# Fitting a nanobody to a Lentibacillus tellurite methyltransferase

A tryptophan, the bulkiest of the amino acids, sits in a loop at the site where a nanobody is modelled against tellurite methyltransferase from Lentibacillus. The target sequence used here may represent just one domain of that protein. All structures and outcomes below come from computation, and none from experiment.

Target sequence: MDIERLAYNIKYYREQNGWTQLQLADLMLVSRSVIAKWENGAVKPDIDALTRMSQLFHISLDRLVSNHRLRDDLMKDAEREYQAGLKPLDAETVALADYLMMHPDVKEQIYHVKDMPFKKQQSLFRLMNAMMQEFDLYHS

Starting nanobody sequence: QVQLVESGGGLVQVGGSLRLSCVVSGSVKNLPLMGWYRQAPGKRREMVADITIFGNTNYAGSVKGRFTISRDNAKKTSYLQMNNVKPEDTGVYYCRLLSRGDYWGQGTQVTVSS

Predicted starting complex, target first:
Amino acid sequence: MDIERLAYNIKYYREQNGWTQLQLADLMLVSRSVIAKWENGAVKPDIDALTRMSQLFHISLDRLVSNHRLRDDLMKDAEREYQAGLKPLDAETVALADYLMMHPDVKEQIYHVKDMPFKKQQSLFRLMNAMMQEFDLYHS
Amino acid sequence: QVQLVESGGGLVQVGGSLRLSCVVSGSVKNLPLMGWYRQAPGKRREMVADITIFGNTNYAGSVKGRFTISRDNAKKTSYLQMNNVKPEDTGVYYCRLLSRGDYWGQGTQVTVSS
Repeated sequence: MDIERLAYNIKYYREQNGWTQLQLADLMLVSRSVIAKWENGAVKPDIDALTRMSQLFHISLDRLVSNHRLRDDLMKDAEREYQAGLKPLDAETVALADYLMMHPDVKEQIYHVKDMPFKKQQSLFRLMNAMMQEFDLYHS
Repeated sequence: QVQLVESGGGLVQVGGSLRLSCVVSGSVKNLPLMGWYRQAPGKRREMVADITIFGNTNYAGSVKGRFTISRDNAKKTSYLQMNNVKPEDTGVYYCRLLSRGDYWGQGTQVTVSS
């Protein structure tokens, strides 16, 4: 269990529900200080607390405690690569990765494209680019 | 000692309505999350709806738009208003309280007849 990733997820799902730390504390029957310590990684919630949070957030315990989705890892990798000058990654690239995580059908299609022969990929991208230029006229 | 007592179950015709109630009694100060679950014969118990003490609600997809959960904090009571019921809604409905402990009622039968 990665306590830093767990702390991020607790804060994320609390904010997704529109709750303050005090409100989550009331739902968890703990002090606000305990919530703050969970969210900054100073204290690890026990299994009963994790189970209770999964029920309050309506997510699986596995999603809450184990695999932080790619988002945190992509953000760390993007910052590392950007600072090293190896690859220019920006907020839009990270946001696109986050979008693909939420849209598995789109991700699957893009993954198929990456396995195409290089010339087919270039042809597809040229067609896409032309279509996007036409869309600059914006149809309502 | 904490006890949950369901009422309001019974026979209802397809398309009809039924209101379930769950009263919590005993030494419990706060009721952070109250919910309703159901179990059809041969199936696992599934969440139907729940509601926090702040009024936030969540529903199973199969009941959205047809069922409404509500609560009366002063009476320590949750309600499940079941509208436009379907045969699939038949089962035993259990009230749940998630407080310091995880408490369940005995269940009340709901039977949807055509």

The tryptophan is W19. The target's L29 and H58 also lie in loops, while N17, Q23, D26, L27, R52, Q55 and L56 lie in helices. The nanobody, or binder, meets this surface with its loops CDR1, CDR2 and CDR3. Numbering is sequential along each chain and does not follow an antibody scheme.

Each trial mutates the running best, which at first is the starting sequence, and is compared with it. All mutations are in the binder.

## The CDR3 and CDR2 contacts

Trial 1 combines L98G and S99V in CDR3. L98 lies against the target's R52 and Q55, and the backbone of S99 forms a hydrogen bond with R52. Computationally, the double mutant binds very unfavorably compared with the running best, and no reliable binding arrangement emerges. Glycine removes the leucine's packing surface and makes the loop more flexible, while the branched valine may restrict the neighboring backbone. Either could be responsible, and neither is kept.

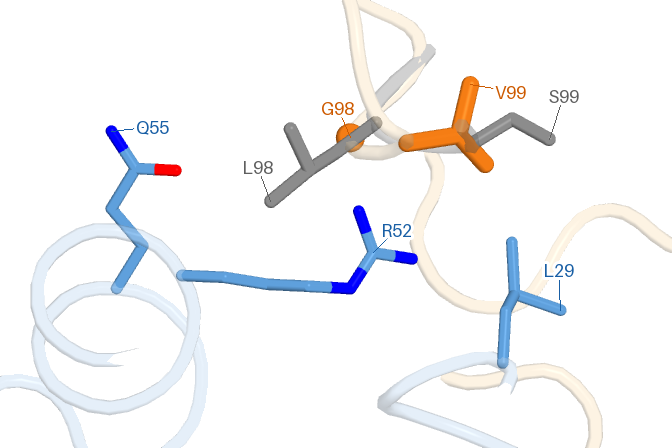
L98G and S99V, laid onto the earlier design's pose near the target's L29, R52 and Q55, with old side chains in gray, new ones in orange and target residues in blue. These views use one predicted model apiece and draw its polar contacts as dashes; the text goes by what most predictions agree on, which may be fewer bonds.

Trial 2 makes D50E in CDR2, where the aspartate both touches the target's H58 and hydrogen-bonds to it. The predicted binding of this variant is far weaker than that of the running best, and it cannot be placed on the target with confidence. Glutamate keeps the negative charge but adds a methylene group, which suggests that the reach of the side chain matters as well as its charge. D50 stays.

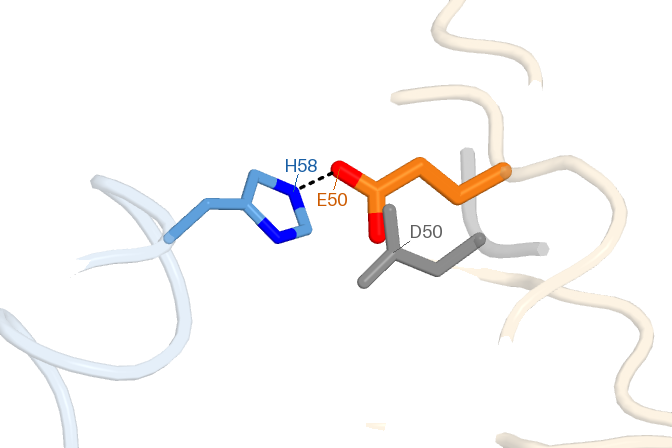
D50E in the binder, shown with the target's H58.

Trial 3 pairs R96Y with R100E in CDR3. R96 hydrogen-bonds to the target's Q55, and R100 rests on its L29. The sequence containing both is predicted to bind more tightly and becomes the running best. Y96 maintains the hydrogen bond, E100 still touches L29, and the binder's N30 in CDR1 now reaches L29 too. Losing two positive charges may suit a loop that lies beside the target's R52, but the gain cannot be assigned to either mutation alone.

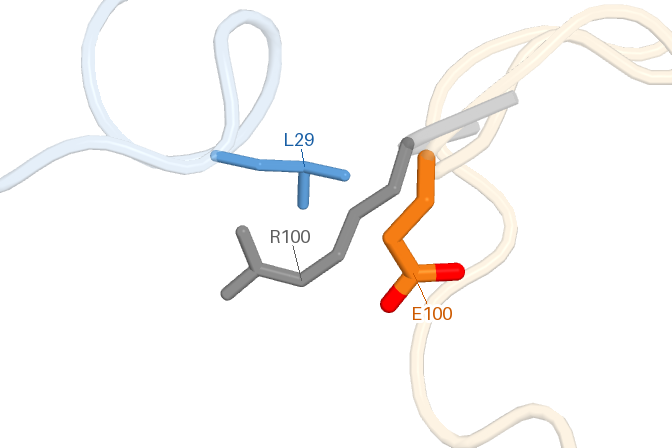
R100E in the binder, shown with the target's L29.

## Around the target's leucines

Trial 4 introduces P32Y in CDR1, at a proline nestled against the target's L27 and L29. Binding-wise, the variant is predicted to be severely impaired, and its position on the target is uncertain. Proline offers a compact nonpolar ring and constrains the backbone. Tyrosine probably crowds the leucines, relaxes the loop's shape, or both, so P32 is retained.

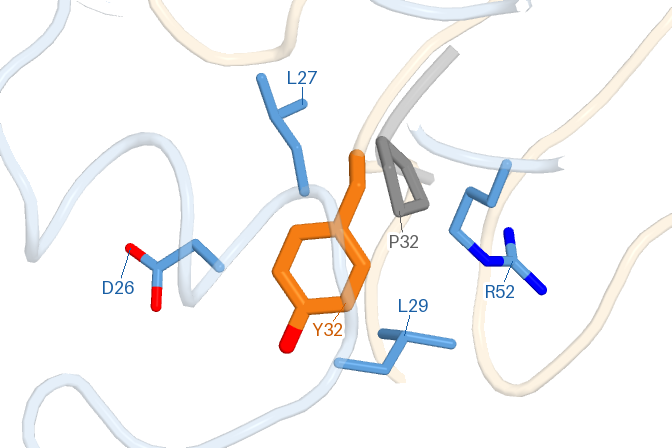
P32Y in the binder, shown with the target's D26, L27, L29 and R52.

Trial 5 makes L98M in CDR3. In the running best, this leucine packs only against the target's R52. In the model, the binder carrying L98M binds favorably by comparison, and the mutation is carried forward. M98 touches R52, Q55 and the target's L56. Methionine is still nonpolar, but it is longer, unbranched and more flexible, which likely lets it settle along more of the helix.

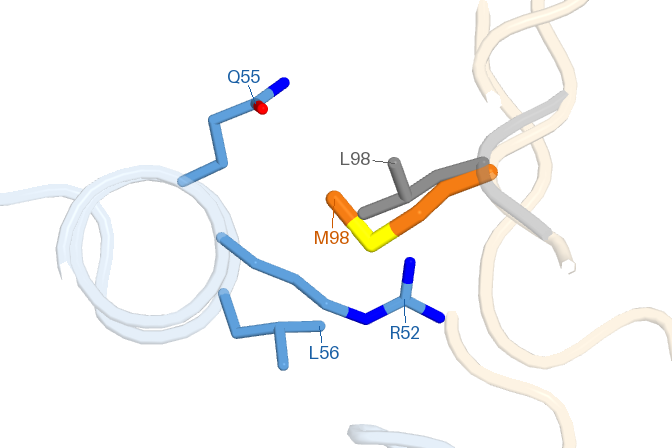
L98M in the binder, shown with the target's R52, Q55 and L56.

## The target's histidine, tryptophan and Q55

Trial 6 combines D50M and N58A in CDR2. Both original residues touch the target's H58, and D50 also hydrogen-bonds to it. For this variant, computed binding is much weaker than that of the running best, with no dependable model of the complex. Methionine cannot replace the carboxylate as a hydrogen-bond partner, and alanine offers the histidine little surface. Their separate effects are unknown, and both are discarded.

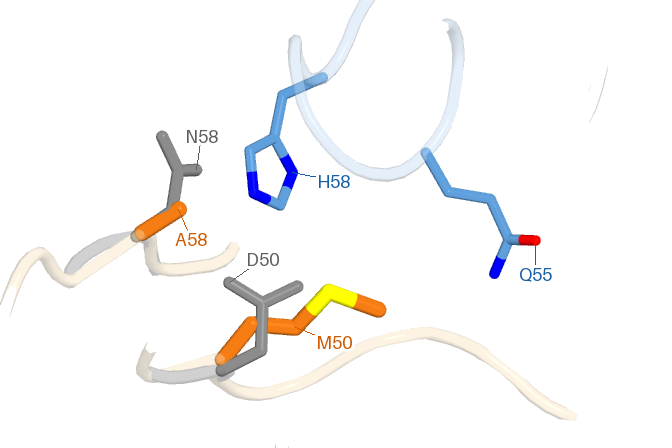
D50M and N58A, laid onto the earlier design's pose near the target's Q55 and H58.

Trial 7 makes N56L in CDR2, where the asparagine lies against the target's W19 and forms a hydrogen bond with it. The sequence containing N56L is expected to bind far more loosely and is dropped. Leucine still touches W19, but the hydrogen bond is gone. Because the two side chains are similar in size, the lost polar interaction is the likely cause. Tryptophan looks like a natural partner for a hydrophobic residue, yet it also has a ring NH and backbone groups that can form hydrogen bonds.

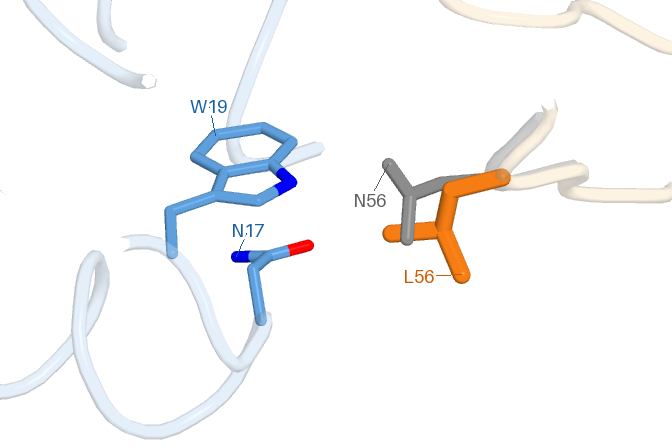
N56L in the binder, shown with the target's N17 and W19.

Trial 8 combines N30E in CDR1 with Y96R, which restores the original arginine in CDR3. N30 touches the target's L29, and Y96 hydrogen-bonds to its Q55. In terms of predicted binding, the variant is heavily impaired and is not kept. E30 and R96 make the same contacts as the residues they replace, but the nanobody shifts on the target. The contacts do not explain the loss, and with two mutations present it cannot be blamed on the arginine alone.

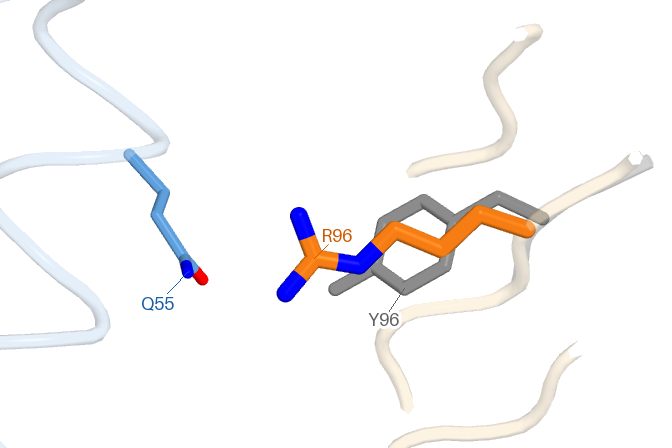
Y96R in the binder, shown with the target's Q55.

## The Q23 to L29 stretch

Trial 9 makes F54Y in CDR2, where the phenyl ring rests on the target's Q23 and L27. Computationally, the binder carrying F54Y binds comparably to the running best, so F54 stays. Tyrosine preserves that packing, and it also touches and hydrogen-bonds to the target's D26. Elsewhere, the binder's E100 regains a contact with L29 that is absent from the running best. The new hydrogen bond may do little more than repay the cost of taking water away from the hydroxyl and carboxylate.

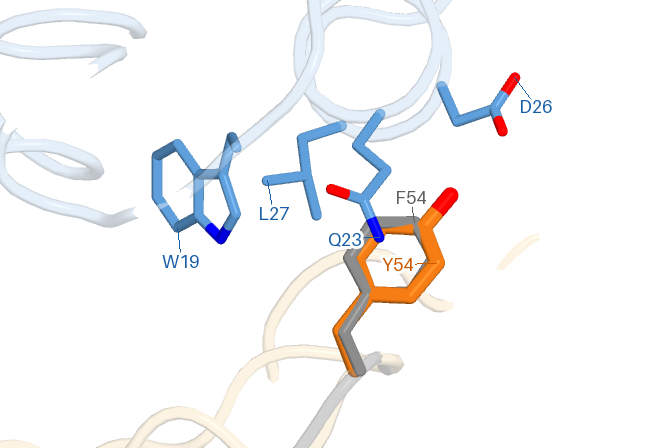
F54Y in the binder, shown with the target's W19, Q23, D26 and L27.

Trial 10 introduces N30R at the CDR1 asparagine that touches the target's L29. This variant's modelled binding is on par with that of the running best, and N30 is retained. Arginine also lies against L29, and the E100 contact with that leucine appears again. A leucine side chain offers nothing to a charged group, which may be why the arginine brings no benefit.

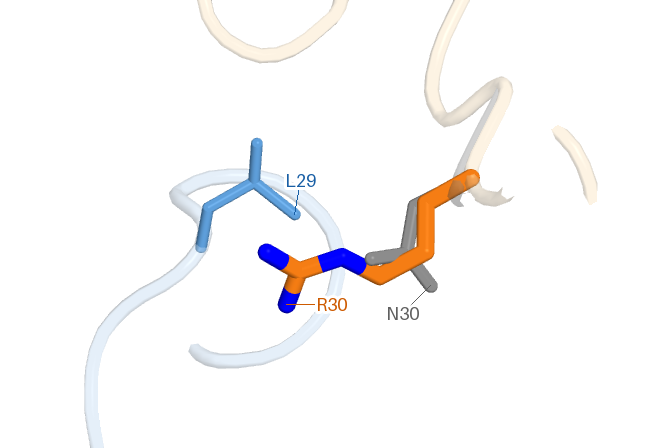
N30R in the binder, shown with the target's L29.

## The CDR2 face

Trial 11 makes N58T, replacing the binder asparagine that packs against the target's H58. The sequence containing N58T is predicted to bind with essentially unchanged tightness and is not adopted. Threonine keeps the contact with H58, and E100 once more touches L29. The two small polar side chains probably present a similar amount of surface to the histidine.

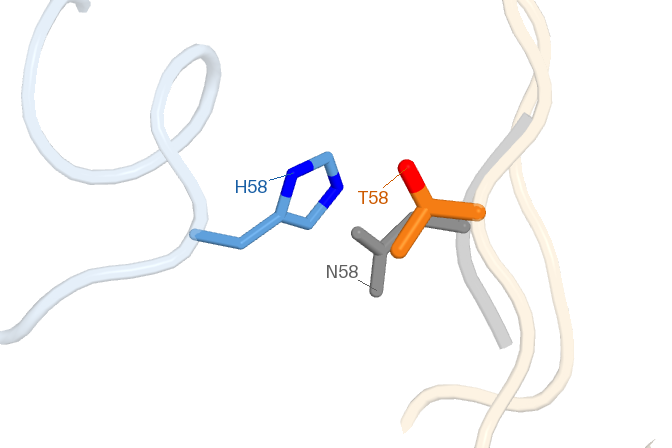
N58T in the binder, shown with the target's H58.

Trial 12 replaces the same asparagine, again beside the target's H58, through N58Y. Predicted binding is improved, and this variant becomes the running best. The partner is still H58, so the difference presumably lies in the quality of the contact. A broad aromatic ring can cover more of a histidine than asparagine or threonine can.

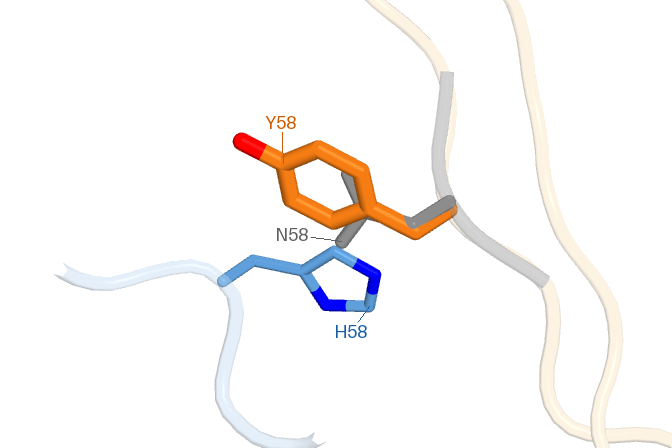
N58Y in the binder, shown with the target's H58.

Trial 13 returns to D50E, now in a binder carrying Y58, Y96, M98 and E100. D50 still packs against the target's H58 and hydrogen-bonds to it. By computation, the variant binds unfavorably compared with the running best, although this time a pose is obtained. E50 hydrogen-bonds to both H58 and Q55 but no longer packs on H58. The binder's Y37 gains a hydrogen bond to Q55, and Y96 packs against that glutamine. The added bonds apparently fail to make up for the snugger fit of the shorter aspartate, and D50 stays.

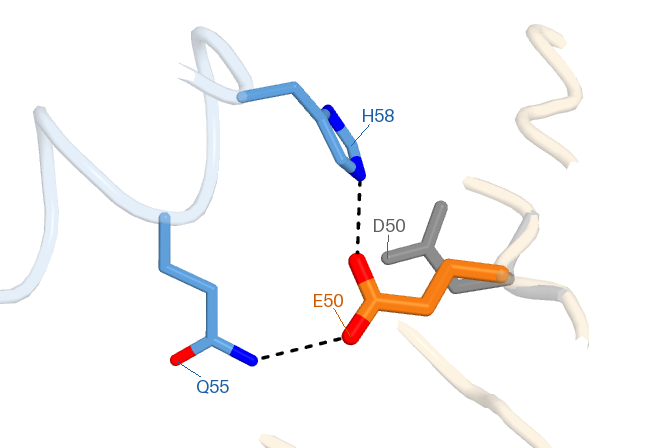
D50E near the target's Q55 and H58, with the old binder laid onto the new pose.

Trial 14 combines T52L in CDR2 with D102L in CDR3. T52 lies against the target's L27, while D102 only grazes its Q55. The binding calculated for this variant is far weaker than that of the running best, and no trustworthy pose is found. A leucine at binder position 52 may be too large for the space beside L27, though losing the aspartate could also disturb CDR3. The trial cannot separate these possibilities, and neither mutation is kept.

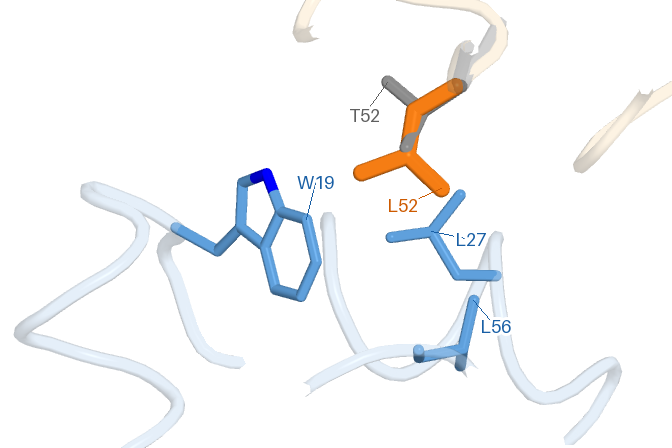
T52L, laid onto the earlier design's pose near the target's W19, L27 and L56.

Trial 15 makes F54I at the ring that lies on the target's Q23 and L27. The sequence containing F54I is predicted to bind more loosely and is set aside. Isoleucine touches the same residues, but it is smaller and branched. Since phenylalanine and tyrosine perform alike here, a flat aromatic face seems to suit this helix better than hydrophobicity alone.

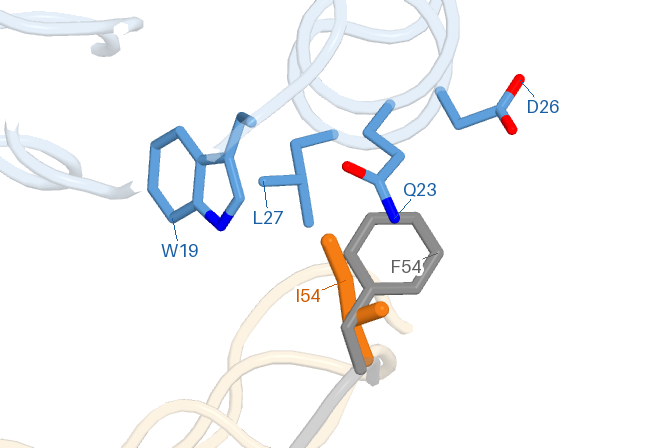
F54I in the binder, shown with the target's W19, Q23, D26 and L27.

Trial 16 introduces Y58S at the binder tyrosine that packs on the target's H58. Binding-wise, the model shows this variant as impaired, so Y58 remains. Serine still reaches the histidine and still carries a hydroxyl, but it has no ring. Together with the asparagine and threonine results, this points to aromatic surface as the source of tyrosine's advantage.

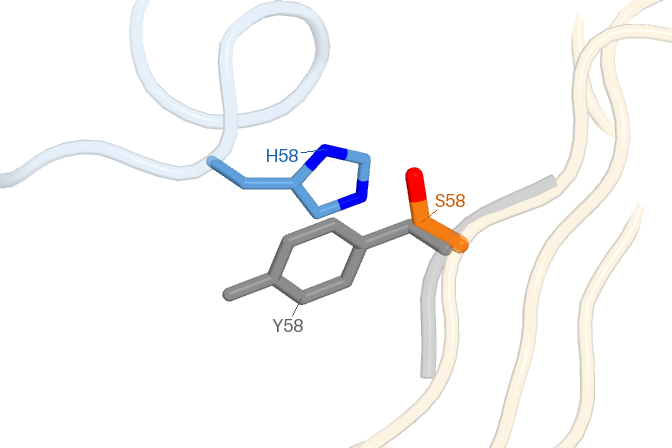
Y58S in the binder, shown with the target's H58.

Trial 17 makes D50L at the aspartate that touches and hydrogen-bonds to the target's H58. Computationally, the binder carrying D50L binds much less favorably than the running best, and its placement is unreliable. Leucine branches at the same point as aspartate but has neither its charge nor its ability to hydrogen-bond. Alongside the glutamate results, this suggests that the position needs both a polar group and a short reach. D50 is kept.

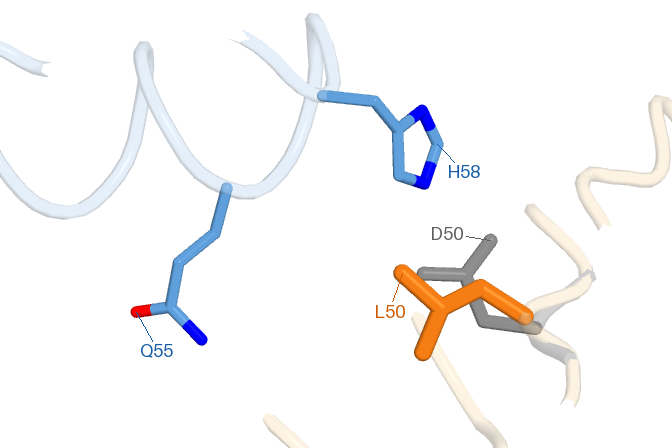
D50L, laid onto the earlier design's pose near the target's Q55 and H58.

## The whole interface

The best design overall comes from trial 12 and carries N58Y, R96Y, L98M and R100E. It is predicted to bind far better than the starting nanobody, and its interface is modelled with confidence.

Final nanobody sequence: QVQLVESGGGLVQVGGSLRLSCVVSGSVKNLPLMGWYRQAPGKRREMVADITIFGNTYYAGSVKGRFTISRDNAKKTSYLQMNNVKPEDTGVYYCYLMSEGDYWGQGTQVTVSS

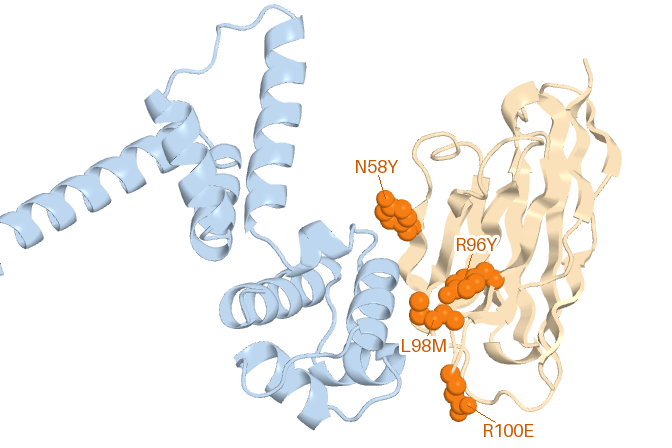
The final complex, with the target in pale blue, the binder in pale orange and the side chains that differ from the start as orange spheres.

At the target's H58, the predictions favor a short hydrogen-bonding aspartate at binder position 50 and an aromatic tyrosine at position 58. At W19, they favor the polar N56. The target's Q23 and L27 suit an aromatic ring at position 54, either phenylalanine or tyrosine, and its L27 and L29 suit the compact P32. Binder position 30 accepts asparagine or arginine.

Along the target helix bearing R52, Q55 and L56, the models favor a flexible, nonpolar methionine at binder position 98. Around it, the best design keeps the binder's L33 against that L56 and the S99 backbone bonded to R52. Y96, which hydrogen-bonds to Q55, and E100, which makes no contact in the final model, are supported as a pair.

The predictions argue against lengthening D50, replacing D50 or N56 with leucine, putting a bulky ring at position 32, or giving up the rings at positions 54 and 58. Changes to the binder's T52, S99 and D102 call for caution, although each is tested only alongside another mutation. Throughout, the models favor side chains whose size and polarity match their partners, and an extra hydrogen bond does not by itself improve predicted binding.